Engineer: The target is a YchJ family protein from Actinomycetes: MSRLSSDRCPCDSGMVFGSCCEPIIRRVKNAPTAQALMRSRYSAFCVGDCEYLLYSWAPETAPDDLELDEDLRWERLEILDTSQGGLWDQFGTVSFVAHYCFVDNSQARGLQREISNFRRYEGRWVYVDGVVS

The starting nanobody, numbered sequentially, is: QVQLQESGGGLVQAGGSLRLSCAASGSDLSKNPTTWYRQAPGKQREWVATMMPEGEKLYASSVEGRFTLSRDNAKNTVYLQMNSLKPEDTAVYYCNLLEHFILYWGQGTQVTVSS

Backbone model:
Amino acid sequence: MSRLSSDRCPCDSGMVFGSCCEPIIRRVKNAPTAQALMRSRYSAFCVGDCEYLLYSWAPETAPDDLELDEDLRWERLEILDTSQGGLWDQFGTVSFVAHYCFVDNSQARGLQREISNFRRYEGRWVYVDGVVS
Amino acid sequence: QVQLQESGGGLVQAGGSLRLSCAASGSDLSKNPTTWYRQAPGKQREWVATMMPEGEKLYASSVEGRFTLSRDNAKNTVYLQMNSLKPEDTAVYYCNLLEHFILYWGQGTQVTVSS
């Protein structure tokens, strides 16, 4: 599923995809912060890029295989808070709400609230695990 | 790995009751949203009810007042009590669990309401 570089970034940063998550997903550059990694992973879930999702997962928690639901459409991301996760940090958390619907019925909606944990792995941020709330 | 199993479906006359169960392994239902959907032949999947991790219960308007969610944390199971059933409630009922952007589905349980 393609998304043009000039489209709005799925992560709702207000930037276009090519200036926000796309370079990170295509591995042209690393996410500078845990929040940037979170946004890039959200965008990867939106476009179905399982290879990037596994790449950005901590090796100790990464699933062996990742299959995404093709009927699931992520519609909106709201970042609620962050703790640490800056340029010089080794750990960070991101609290967020993500909203979804189904492709076959956009009236069937839901949301995910989560506090996600991130850490450095070989110099780059990776997702470790999270607590859904 | 996360696995879900629905049970409790069957054939019932209009006005009757059924209780559906969604039992999970590999994930904690008290920490993730659990949702019931239903799908009748030739129709789109319809949201029925959601149990939020903190216990808030949400219902579609078509079932509110007739269907009730509950959860047994010790059995890692969510229940859907369906009362005052109508023929329009006939469908395969699915539960799902959302964990970190991934939906896990059960195989479904058939509910048939005869007039």

Analyst: All structures and binding effects here are computed predictions, not measurements.

Engineer: Take L98Y in the binder's CDR3, where leucine rests against target W74, Y100 and Q112.

Analyst: It is a poorer predicted binder. No reliable pose emerges, so the contacts cannot say why. The starting design stays.

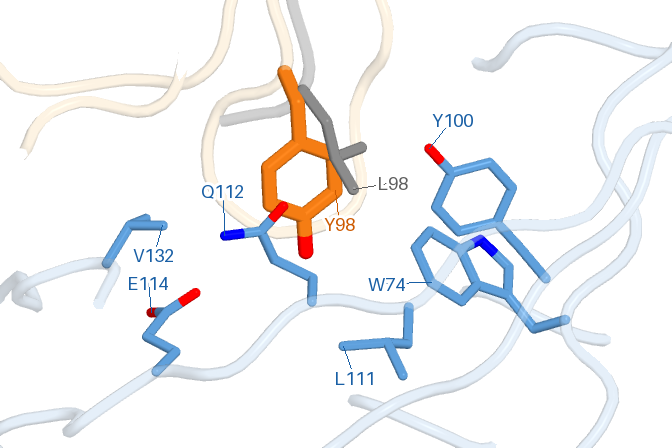
L98Y near target W74, Y100 and Q112, with the old side chain gray, the new one orange and target residues blue. Only one of the repeated predictions is pictured each time, with dashes for its possible hydrogen bonds; the text goes by what most predictions agree on, which may be fewer bonds.

Engineer: What about F101M? This CDR3 phenylalanine sits among target M38, Y42, F45, W74, F96 and A98, its backbone hydrogen-bonding to Q112.

Analyst: Predicted affinity increases greatly, making this the current lead. Methionine keeps all those contacts except M38. The pose shifts, and binder N32 gains a hydrogen bond to target Q112. A flexible chain probably fits this aromatic pocket better than a rigid ring.

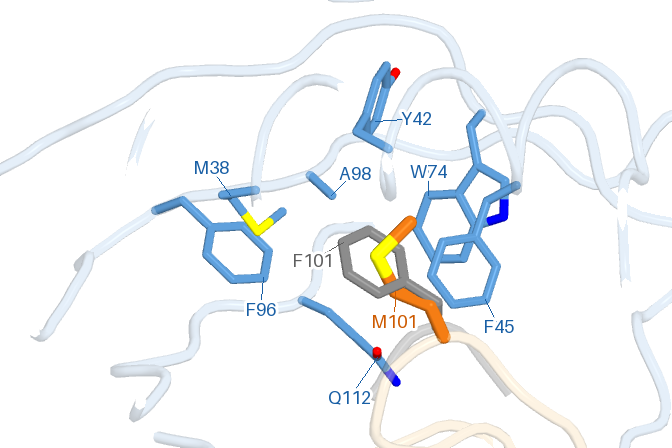
F101M among target Y42, F45, W74 and F96.

Engineer: And L98V? Leucine now contacts target L72, W74, Y100 and Q112, with a backbone hydrogen bond to Q112.

Analyst: That variant comes out behind in the prediction and is dropped. The pose moves, and valine retains only W74 and Y100. It may be too short to fill the site.

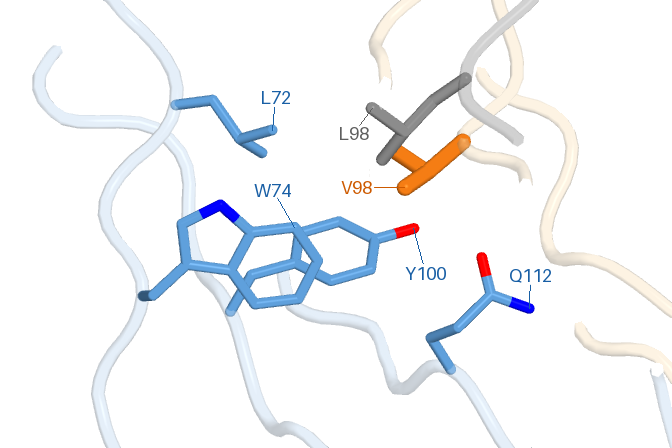
L98V beside target L72, W74, Y100 and Q112.

Engineer: Suppose L29V and E99A come together. L29 in CDR1 has no stable target contact, and E99 in CDR3 lies against target V132.

Analyst: The pair is predicted to improve binding, and both are carried forward. V29 still makes no consistent contact, while A99 just grazes target Q112. Removing a charge beside hydrophobic V132 could help, but neither substitution can be credited alone.

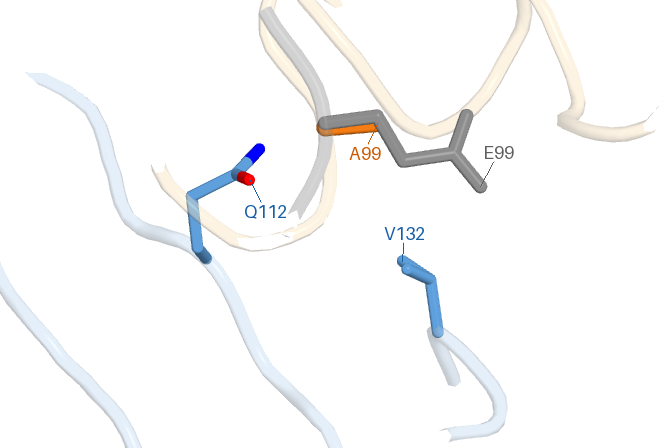
E99A near target Q112 and V132.

Engineer: How does L98I fare? Leucine still touches target L72, W74, Y100 and Q112.

Analyst: Predicted affinity decreases sharply, so leucine stays. Isoleucine keeps W74 and Y100 but loses L72 and Q112, including the backbone hydrogen bond. Since the two side chains are isomers, shape seems to matter: like valine, isoleucine branches close to the backbone.

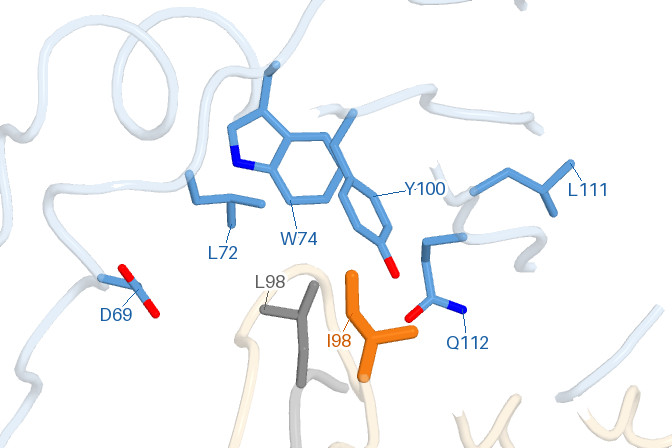
L98I with target L72, W74, Y100 and Q112.

Engineer: In CDR1, binder N32 hydrogen-bonds to target Q112. What does N32S do?

Analyst: It gives a better predicted binder, which becomes the current lead. Serine preserves that bond, perhaps with a more compact fit. Binder H100 also trades its hydrogen bonds to target Q112 and E114 for one to the G130 backbone, so the benefit may not be purely local.

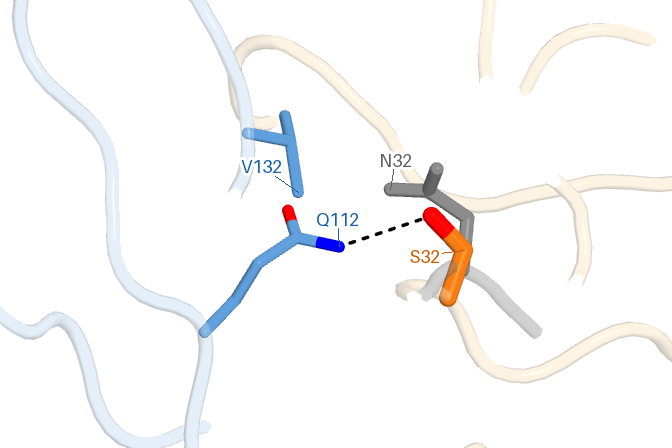
N32S next to target Q112 and V132.

Engineer: Consider L98Q. Leucine nestles against target L72, W74 and Y100, its backbone bonded to Q112.

Analyst: This is predicted to be strongly deleterious and is discarded. Glutamine only brushes target Y100, L111, Q112 and V132. A polar amide is probably a poor partner for the hydrophobic patch that leucine covers.

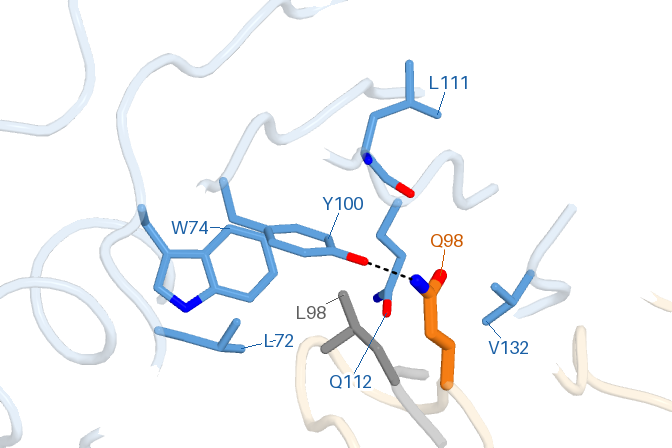
L98Q amid target L72, W74, Y100 and Q112.

Engineer: And L98F, replacing the same leucine against target L72, W74 and Y100?

Analyst: It is predicted to impair binding, leaving the current lead unchanged. Phenylalanine keeps those contacts and the backbone bond, but the pose shifts and binder S32 loses its bond to target Q112. Accommodating the ring may pull CDR1 out of place.

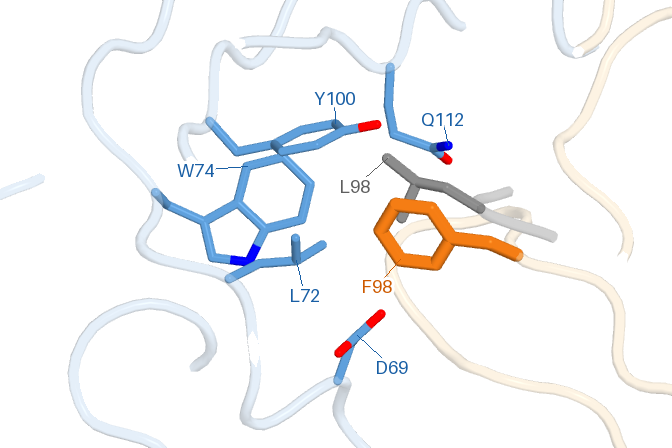
L98F against target L72, W74 and Y100.

Engineer: What happens with K31Y? This CDR1 lysine touches target S133, and its backbone hydrogen-bonds to Q112.

Analyst: The variant comes out ahead in the prediction and takes over as the current lead. Tyrosine keeps both interactions and adds target V132. Its ring plausibly covers that hydrophobic side chain better than lysine does.

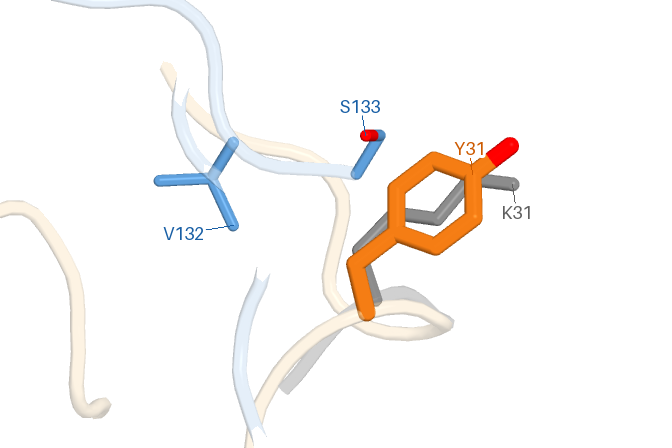
K31Y beside target V132 and S133.

Engineer: In CDR2, binder P53 only skims target Y100. How about P53F?

Analyst: Predicted affinity decreases, and proline is retained. Phenylalanine makes just glancing contact with target L111. Elsewhere, binder R45 gains salt bridges to target D69 and D71, while binder H100 loses its bond to G130. The ring seems to add bulk without finding a pocket.

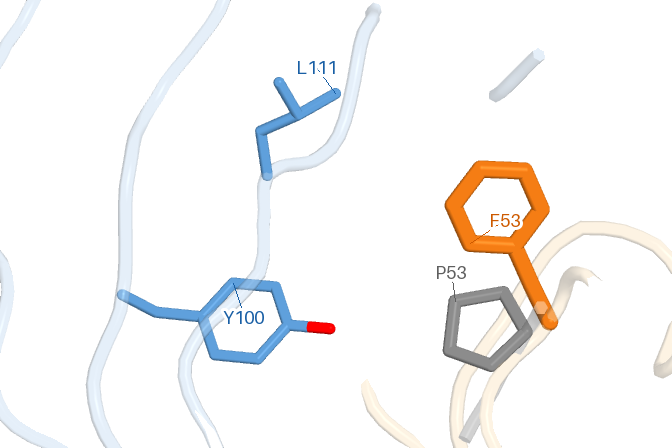
P53F near target Y100 and L111.

Engineer: Take Y31R with P33L, both in CDR1. Y31 contacts target V132 and S133 and bonds to Q112, while P33 lies against target Y100 and F102.

Analyst: Together they make a poorer predicted binder, so neither is kept. R31 holds V132 and S133, and L33 adds target L72 to proline's contacts. However, binder positions 31 and 32 both lose their bonds to Q112. That may be the cost, though either substitution could be responsible.

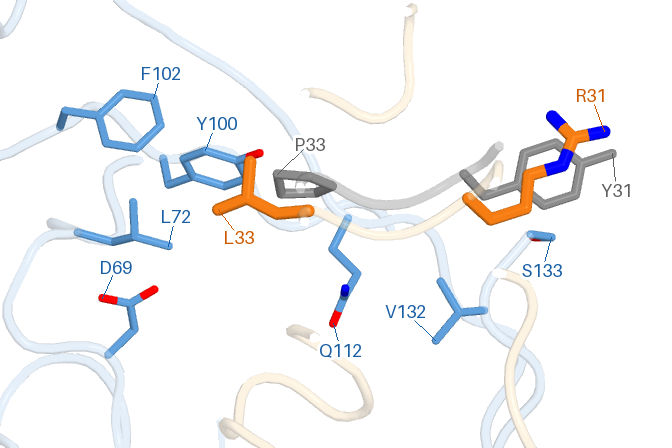
Y31R and P33L with target Y100, F102, Q112, V132 and S133.

Engineer: What of M101Y? Methionine occupies the pocket of target Y42, F45, W74 and F96.

Analyst: It falls behind the current lead in the prediction. Tyrosine touches the same residues, so those contacts don't explain the difference. Given the phenylalanine result, the pocket seems to prefer a pliable chain to a ring.

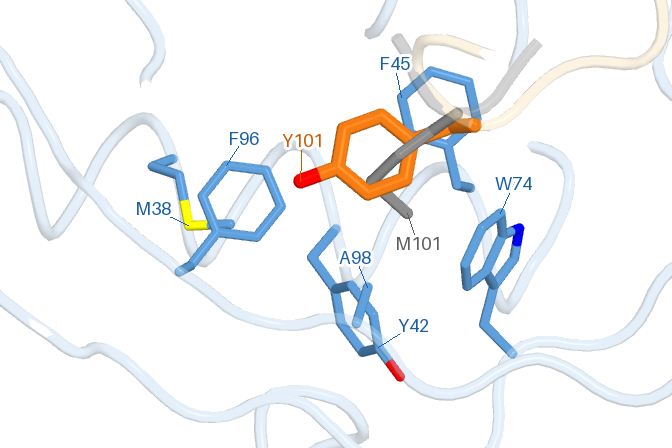
M101Y among target Y42, F45, W74 and F96.

Engineer: How does L98Y do in the current lead, where leucine meets target L72, W74 and Y100?

Analyst: It is predicted to impair binding severely and is not adopted. Tyrosine keeps L72, W74 and the backbone bond to Q112, but exchanges target Y100 for D69. The ring may be too long to sit where leucine does.

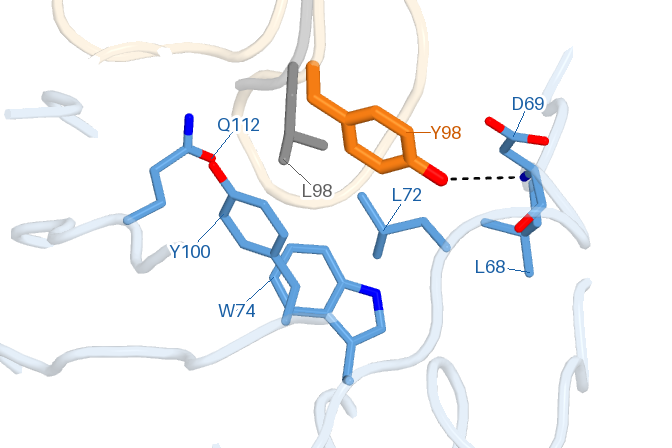
L98Y near target D69, L72, W74 and Y100.

Engineer: And S32I, at the CDR1 serine that hydrogen-bonds to target Q112?

Analyst: The substitution is predicted to be deleterious, so serine remains. Isoleucine makes only faint contact with target Q112 and V132, and its side chain cannot hydrogen-bond. Binder Y31 loses its hold on both residues too, suggesting that position 32 needs something small and polar.

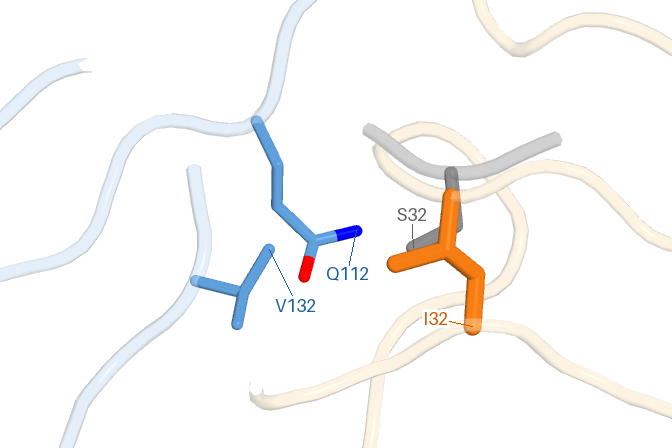
S32I beside target Q112 and V132.

Engineer: Binder L58 in CDR2 leans on target S106. What does L58A do?

Analyst: It is predicted to be about neutral, and the current lead stands. Alanine still reaches S106, as binder T50 now does. Leucine's extra bulk apparently contributes little against this polar loop.

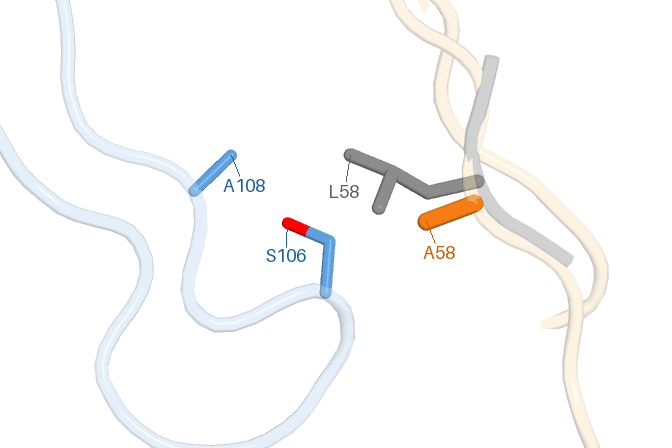
L58A near target S106 and A108.

Engineer: What about A99Y? This CDR3 alanine lightly touches target Q112 and V132.

Analyst: Predicted affinity decreases, so alanine stays. Tyrosine contacts V132 and hydrogen-bonds to the target's G130 backbone, but binder L98 loses target L72. A large side chain here may dislodge its neighbor.

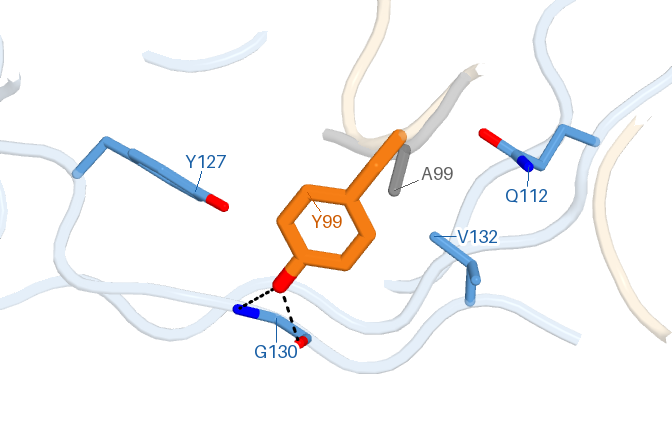
A99Y with target Q112, G130 and V132.

Engineer: Which design is best overall?

Analyst: The one carrying L29V, K31Y, N32S, E99A and F101M. It is a far better predicted binder than the start, with a confidently modelled interface: QVQLQESGGGLVQAGGSLRLSCAASGSDVSYSPTTWYRQAPGKQREWVATMMPEGEKLYASSVEGRFTLSRDNAKNTVYLQMNSLKPEDTAVYYCNLLAHMILYWGQGTQVTVSS

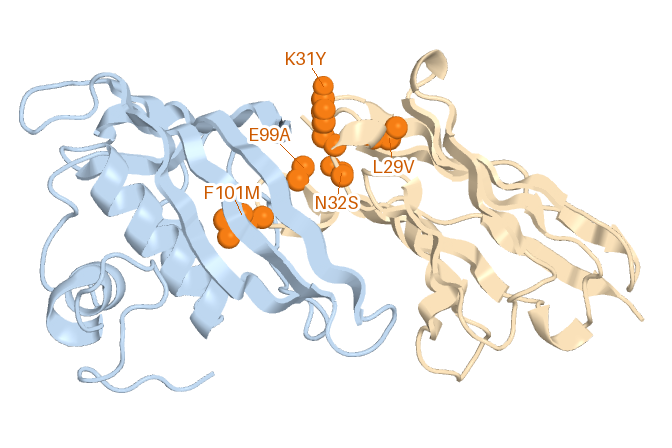
The final complex, with the target pale blue, the binder pale orange and side chains that differ from the start as orange spheres.

Engineer: What does this target want from a binder?

Analyst: The predictions favor hydrophobic CDR3 side chains of the right shape: flexible methionine at 101 among target Y42, F45, W74 and F96, and leucine at 98 against target L72, W74 and Y100. In CDR1, they favor tyrosine at 31 over target V132 and S133, and a small polar residue at 32. Target Q112 links the two loops, hydrogen-bonding to binder S32 and the backbones of Y31 and L98.

Binder position 58 tolerates alanine, and 99 seems best kept small. The predictions argue against aromatic rings at binder positions 53, 98, 99 and 101, beta-branched or polar residues at 98, and hydrophobic bulk at 32.